The target was the regulatory protein ArsR from Cytophagales: MRLKNISLNYGMRVFKALSEEARVRILHLLMQNEELCISDLEHILEFTQTKTSRHVTYLKNAGLIGSRKKDQWTFYYVLDEAHEILNQILKFIKKDQNLLRDQEVYEILHSNRELAINKIENNPYRK

The starting antibody Fv, numbered sequentially along its heavy chain (HC) and light chain (LC), was: VH: QVQLVQSGAEVKKPGASVKVSCKASGYDFTGHFINWMRQAPGQGLEWMGWISPQNRTTKYADKFQGRVTFTLDTSISTAYMELSRLRSDDTAVYYCARALHVSRSALDYWGQGTLVTVSS VL: DVVMTQSPLSLPVTLGQPASISCRSSQSLEYLYDVDLLHWYLQKPGQSPQLLIYKASNRFSGVPDRFSGSGSGTDFTLKISRVEAEDVGVYYCMQSLYLPFTFGQGTKLEIK

Predicted complex (target, then binder):
């Protein structure tokens, strides 16, 4: 078992980030699917652009997610240092029906080639 | 098409340093971590670490900490691995590979390998 | 470090027959939501490794459907439903949940 020793300050930022259902739903999708753009998050979660942007910005400022540009999209992903702690904390809710439904929506959109990752020609996961 | 092309084979004496290049093409270089691995003759694969092209953040496996340095030149889409104070058991084929999306992703494209031979 | 143990280390197979390779990790590789950060690579003779399966069961682009991955937690299996001549080489599992990333010892598949 690998345990990462983190500061109280970082730990409290993680706990605060997880106290909001919207952010847990965002993190659930990013952890399972590696990266998503903000418009796909809006579509899957049925959030407004404003709600999605606010929570994504919160997660970035908390040091839990990063971003990168690929073509016309900005993709978000869980930062390396957050993987192990988020994995340990969130596994206890992984069978929640709303979280499972979010992933099911992702799978439908992905199979229909509607996600931004589908529109980037060299998607190595889902060709 | 994604391609990683590495520099040619090198022969070094113990105590020297080697610097291997890995030139990327066919994708946005700044969007993917570059990992370095090695494979001693007749042996398996060993992960050495990664570097982020976005902010040059590095992670080195503890075994190589203090002897290895990863660098980048983003203007020519090239990653470098430098290993110092070489010894005979550093003889191996060295590989670069990119991470599919994030630092914990699978390694989807690999360079062709660079043989480094350390002999007296 | 997480130790990855492959079995068998040598696998002679008759063309057209199935093959199965086991990979066991010293720690659970379970990542959130039934995802395991375990990947399979094939290194054909004289070539660099190529990705076959990522996250335990997902085939990489261009990989034939005769390859499948299964398992979770600490025990993983790569299966080839019907071995072809082009499948010869050394198969490696790799985990990417814990640093350092670690590989299994390799399984050499040969046609007998």
């Amino acid at each position: 078992m690998r345990l990462k020793n983190i500061s109280l300050n970082y730990g409290m930022r993680v706990f605060k980030a997880l106290s909001e259902e919207a952010r847990v739903r965002i993190l659930h999708l990013l952890m399972q699917n590696e990266e998503l753009c903000i418009s796909d998050l809006e579509h899957i979660l049925e959030f407004t652009q404003t709600k999605t942007s606010r929570h994504v910005t919160y997660l970035k400022n908390a040091g839990l997610i990063g971003s990168r540009k690929k073509d016309q999209w900005t993709f978000y992903y869980v930062l390396d240092e957050a993987h192990e702690i988020l994995n340990q904390i969130l596994k206890f809710i992984k069978k929640d029906q709303n979280l499972l439904r979010d992933q099911e929506v992702y799978e439908i959109l992905h199979s229909n080639r509607e996600l931004a990752i589908n529109k980037i020609e060299n998607n190595p996961y889902r060709k | 098409q994604v391609q990683l092309v590495q520099s040619g084979a090198e022969v070094k004496k113990p105590g020297a340093s080697v610097k291997v290049s890995c030139k990327a093409s066919g994708y946005d270089f700044t969007g993917h971590f570059i990992n370095w691995m090695r494979q001693a003759p007749g042996q398996g694969l060993e992960w050495m670490g990664w570097i982020s092209p976005q902010n040059r953040t590095t992670k080195y496996a503890d075994k190589f900490q203090g002897r290895v340095t990863f660098t980048l030149d983003t203007s020519i889409s090239t990653a470098y691995m430098e290993l110092s104070r070489l010894r005979s058991d550093d003889t191996a084929v060295y590989y670069c590979a990119r991470a599919l999306h994030v630092s914990r992703s699978a390694l989807d494209y690999w360079g062709q390998g660079t043989l480094v031979t350390v002999s007296s | 470090d997480v130790v990855m143990t492959q079995s068998p280390l040598s696998l002679p197979v008759t063309l057209g027959q199935p093959a199965s390779i086991s990979c066991r990790s010293s720690q659970s590789l379970e990542y959130l939501y039934d995802v395991d950060l375990l990947h399979w690579y094939l290194q054909k003779p004289g070539q660099s490794p190529q990705l076959l399966i990522y996250k335990a069961s997902n085939r990489f682009s261009g990989v034939p459907d005769r390859f499948s991955g299964s398992g979770s937690g600490t025990d993983f299996t790569l299966k080839i439903s019907r071995v072809e001549a082009e499948d010869v080489g050394v198969y490696y599992c790799m985990q990417s949940l814990y640093l350092p990333f670690t590989f299994g010892q390799g399984t050499k598949l040969e046609i007998k």

Everything said here about structures and binding came from computational prediction, not measurement.

Relative to the starting design, HC H32E/W50K with LC L32T made the predicted interaction far weaker. Originally, HC Trp50 rested against target Asp80, HC His32 grazed target Lys70, and LC Leu32 nestled among target Met31, Leu90 and Lys91. The mutant could not be placed reliably on the target. Losing large nonpolar side chains may have hurt, but no single change could be blamed, and the starting design remained the baseline.

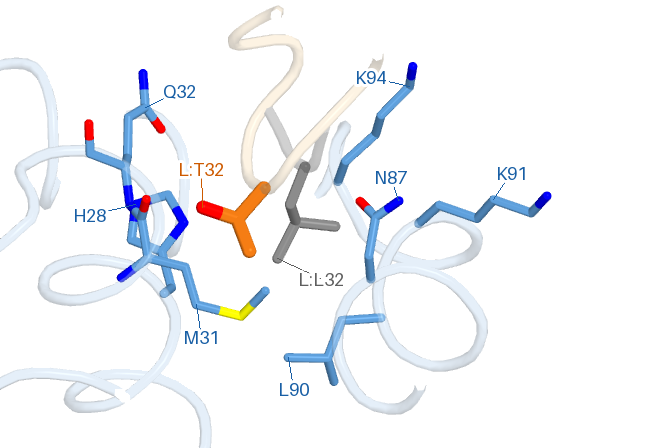
LC L32T, overlaid on the earlier pose near target Met31, Leu90 and Lys91, with the old side chain gray, the new one orange and target residues blue. In every panel, a dashed line is a polar contact in that particular model; the text follows the consensus of the predictions, so the two can differ.

Within the binder, LC Y31G/Y33I did not appreciably alter predicted affinity, and the baseline stayed. In CDR-L1, Gly31 gave up the tyrosine's packing and its hydrogen bond to target His83. LC Ile33 lost the hydrogen bond to target His28 but kept packing and a backbone hydrogen bond with target Gln32. Apparently neither ring was essential in this setting.

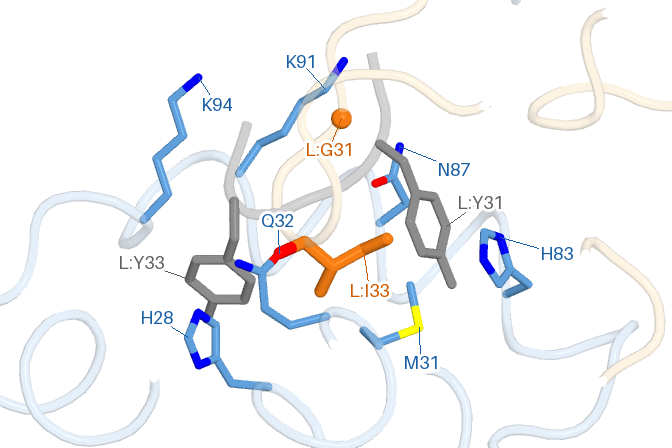
LC Y31G/Y33I beside target His28, Gln32, His83 and Asn87.

With LC Q27V in place, modelled binding stayed level. This CDR-L1 position lay at the rim, where glutamine brushed target Arg2 and valine brushed target Met1. Trading such marginal contacts seemed to matter little, and the change was dropped.

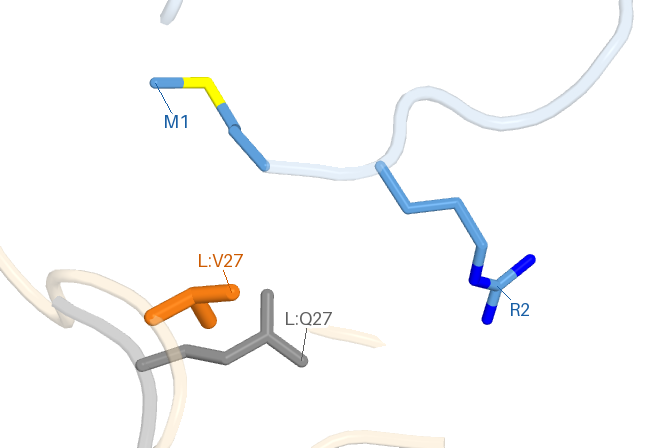
LC Q27V beside target Met1 and Arg2.

Combining HC L100V with LC Y31E/V35I sharply reduced predicted affinity, so the mutant was set aside. HC Leu100 had made no consistent contact, while LC Tyr31 had lain against target Met31, His83 and Asn87, and LC Val35 against target Gln32. A charged glutamate may have suited the tyrosine's site poorly, but without a dependable model of the complex, the cause remained open.

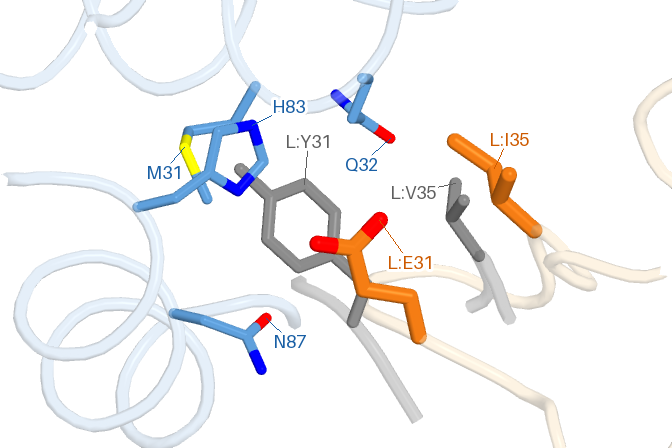
LC Y31E/V35I with target Met31, Gln32, His83 and Asn87.

As far as predicted binding went, HC G31D with LC Y31L was beneficial, and this mutant became the baseline. In CDR-H1, Asp31 made a backbone hydrogen bond to target Arg68, which glycine had only skimmed. LC Leu31 touched the former tyrosine site lightly, while its neighbors LC Glu30 and Leu32 gained backbone hydrogen bonds to target Lys91 and Lys94, respectively. The smaller side chain may have let CDR-L1 settle differently, though neither change was tested alone.

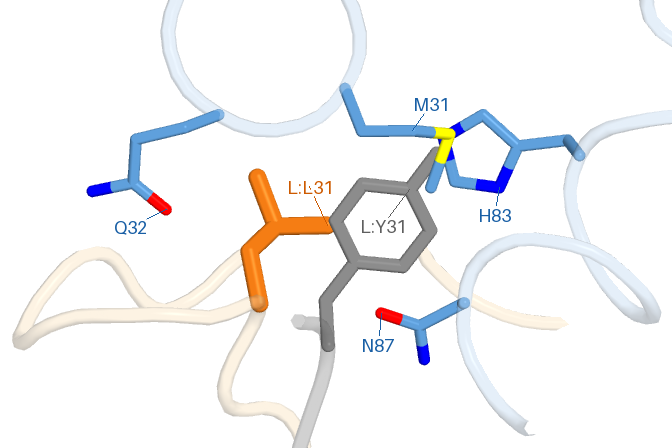
LC Y31L among target Met31, Gln32, His83 and Asn87.

Relative to that baseline, LC L99S made the computed interaction stronger and was kept. Both leucine and serine at this CDR-L3 position hydrogen-bonded to target Glu84 through the backbone, so that contact did not explain the gain. The effect may have been indirect, since HC Ser103 picked up a hydrogen bond to target Asp80.

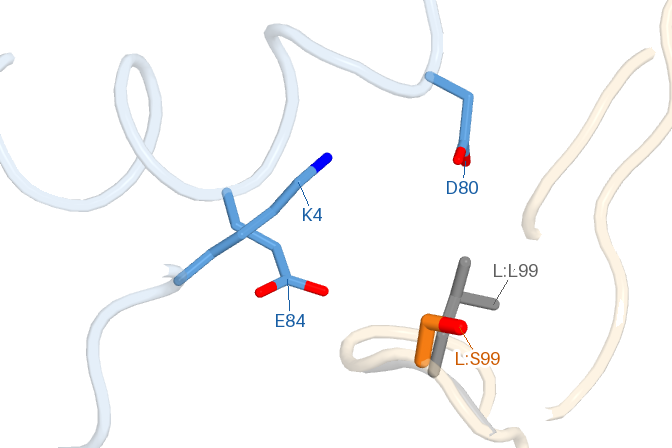
LC L99S near target Lys4, Asp80 and Glu84.

Within CDR-H3, HC H101G/V102R increased predicted affinity, and both changes were carried forward. The old residues had made only glancing contacts in the baseline, and HC Gly101 likewise just grazed target Tyr125. HC Arg102, however, formed a salt bridge with target Glu35 and lay against target Tyr77 and Tyr125. Its reach, perhaps helped by the flexible glycine, may have outweighed the cost of approaching the positive charge of target Arg68.

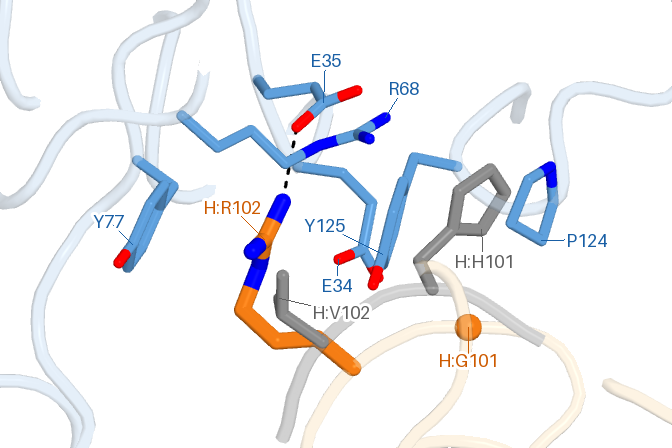
HC H101G/V102R with target Glu35, Arg68, Tyr77 and Tyr125.

With HC G101M and LC V35P in place, predicted binding fell, and neither was kept. Methionine gained packing against target Glu34, while proline lost valine's faint contact with target Gln32. The antibody shifted, and CDR-L1 lost its backbone hydrogen bonds to target Lys91 and Lys94. Either added bulk in CDR-H3 or proline's constraint on CDR-L1 could have been responsible.

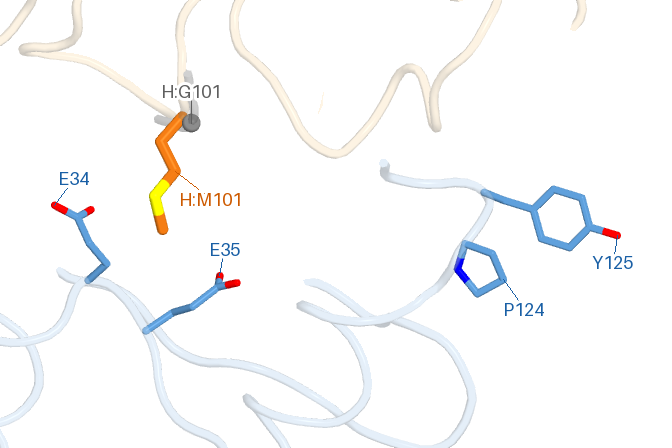
HC G101M near target Glu34, Glu35, Pro124 and Tyr125.

The HC D28T substitution was neutral with respect to predicted affinity, leaving the baseline unchanged. In CDR-H1, Asp28 had formed a salt bridge with target Lys70, which threonine hardly reached. That bridge was probably worth little, as is common for charge pairs exposed to water.

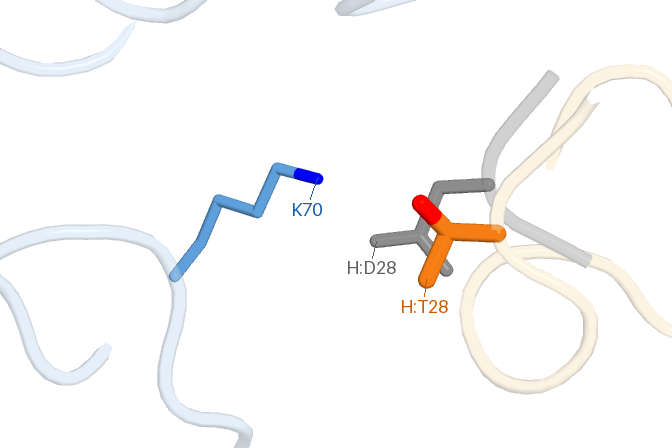
HC D28T beside target Lys70.

For modelled binding, HC D28T/S52D/R102V was beneficial and became the baseline. HC Thr28 had no lasting contact, and HC Asp52, in CDR-H2, only brushed target Tyr77. The restored HC Val102 gave up the salt bridge to target Glu35 but packed against target Arg68 and Tyr77. HC Gln54 and Asn55 also gained hydrogen bonds to the target's Lys69 backbone and Tyr77, respectively. Less positive charge near target Arg68 plausibly helped, although the contributions could not be separated.

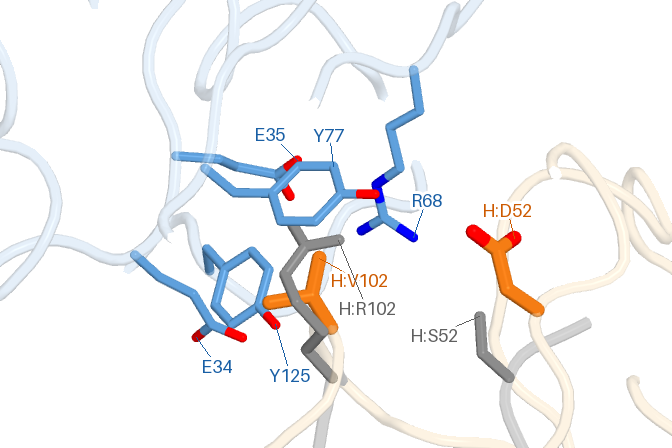
HC S52D/R102V with target Glu35, Arg68 and Tyr77.

Relative to the baseline, HC S105G with LC E30K/L97Y made the predicted interaction neither stronger nor weaker, and was not adopted. HC position 105 remained at the edge of target Glu34. LC position 30 kept its hydrogen bond to target Lys91 despite the charge reversal, presumably because it used the backbone. LC Tyr97 added a hydrogen bond to target Asn87, perhaps offset by HC Ser103 losing its hold on target Asp80.

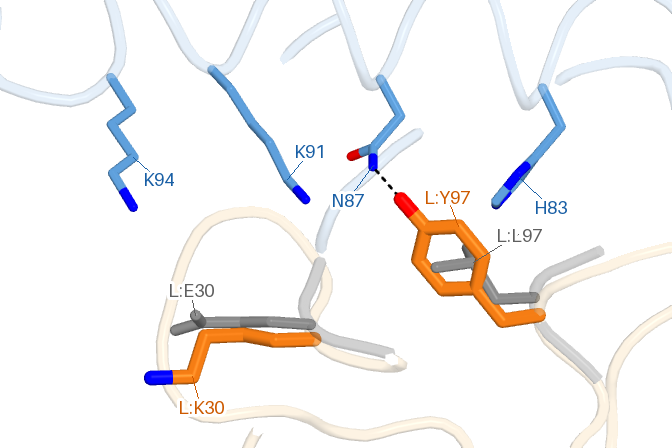
LC E30K/L97Y near target His83, Asn87, Lys91 and Lys94.

Within the binder, HC Q54K with LC S99T greatly decreased predicted affinity, and both were discarded. HC Lys54 kept the hydrogen bond to the target's Lys69 backbone but lost glutamine's packing against target Arg68. LC Thr99 retained its backbone bond to target Glu84 and added one to target Arg2, while HC contacts with target Tyr77 and Asp80 were lost elsewhere. Lysine may have been unwelcome beside a basic stretch of the target, but the contacts did not fully explain so large a drop.

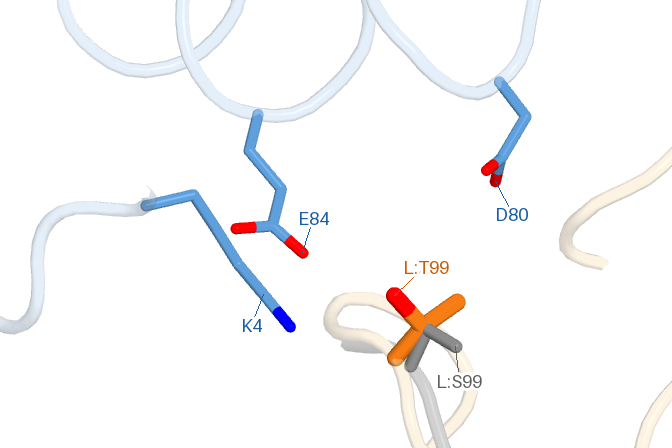
LC S99T near target Lys4, Asp80 and Glu84.

With HC S103T and LC L97F in place, computed binding rose, giving a new baseline. In CDR-H3, Thr103 gave up serine's hydrogen bond to target Asp80 but packed against both that residue and target Tyr77. In CDR-L3, Phe97 lay against target His83 and Asn87, which leucine had scarcely touched. The extra methyl group and the aromatic ring may each have filled space, though they were tested only together.

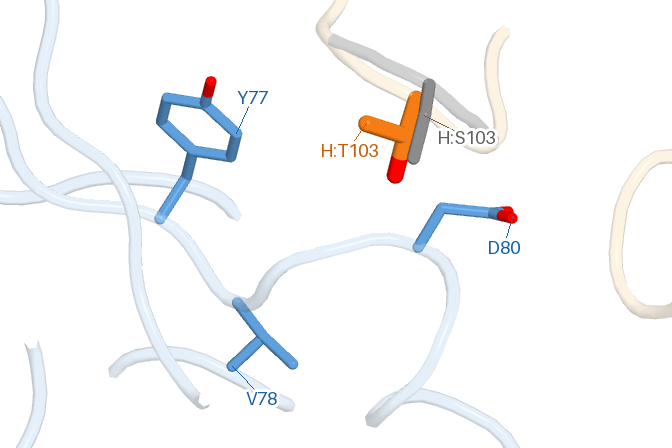
HC S103T beside target Tyr77, Val78 and Asp80.

The pairing of HC F33M with LC Y33F reduced predicted affinity and was not kept. In CDR-H1, methionine largely lost phenylalanine's packing against target Arg68. LC Phe33 still packed against target His28 and Gln32 but lost the hydrogen bonds to them and to the target's Lys94 backbone. Either loss could have mattered, although the earlier tolerance of LC Ile33 argued against blaming the missing hydroxyl alone.

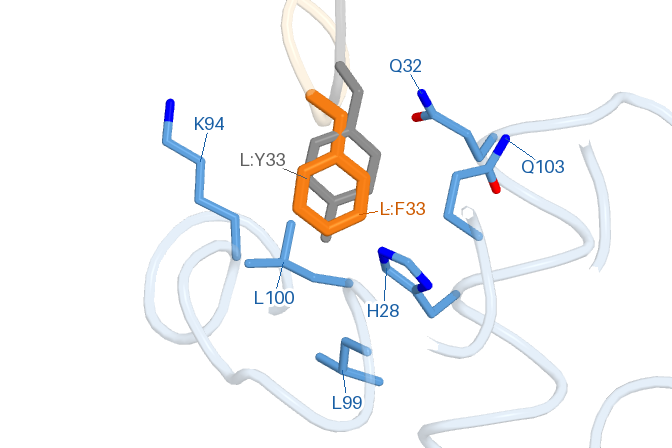
LC Y33F among target His28, Gln32, Lys94, Leu100 and Gln103.

The best design overall, predicted to bind far better than the start, carried HC D28T/G31D/S52D/H101G/S103T and LC Y31L/L97F/L99S: VH: QVQLVQSGAEVKKPGASVKVSCKASGYTFTDHFINWMRQAPGQGLEWMGWIDPQNRTTKYADKFQGRVTFTLDTSISTAYMELSRLRSDDTAVYYCARALGVTRSALDYWGQGTLVTVSS VL: DVVMTQSPLSLPVTLGQPASISCRSSQSLELLYDVDLLHWYLQKPGQSPQLLIYKASNRFSGVPDRFSGSGSGTDFTLKISRVEAEDVGVYYCMQSFYSPFTFGQGTKLEIK

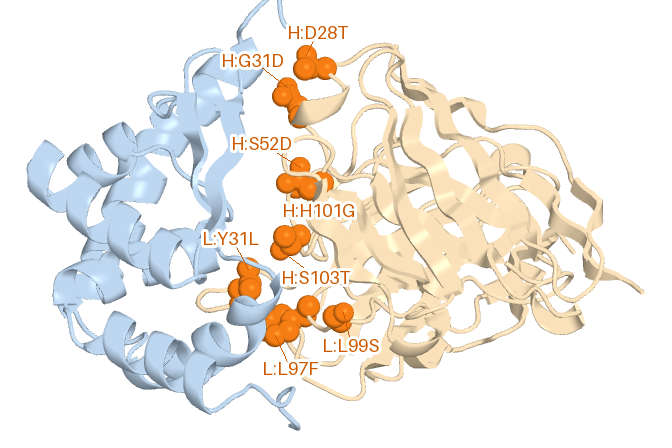
The final complex, with the target pale blue, the binder pale orange and side chains that differ from the start as orange spheres.

Against this target's helices, the predictions favored nonpolar and aromatic side chains supported by CDR-L1 backbone hydrogen bonds. LC Leu32 and Tyr33 covered the patch around target His28, Gln32 and Lys91, while LC Phe97 met target His83 and Asn87. Leucine sufficed at LC position 31, and the smaller serine was preferred over leucine at LC position 99.

On the target's strands, the favored arrangement put aromatic HC Phe33, acidic HC Asp31 and neutral, polar HC Gln54 around target Arg68, with compact HC Val102 and Thr103 against target Tyr77. Target Asp80 was met by aromatic HC Trp50 and basic HC Lys59 and Arg104.

The predictions disfavored mutants that stripped packing from HC Phe33, HC Trp50 or LC Leu32, put lysine at HC position 54 or glutamate at LC position 31, or paired a bulky HC position 101 with proline in CDR-L1. Each of those warnings came from combined changes, so it applied most firmly to the combination tested.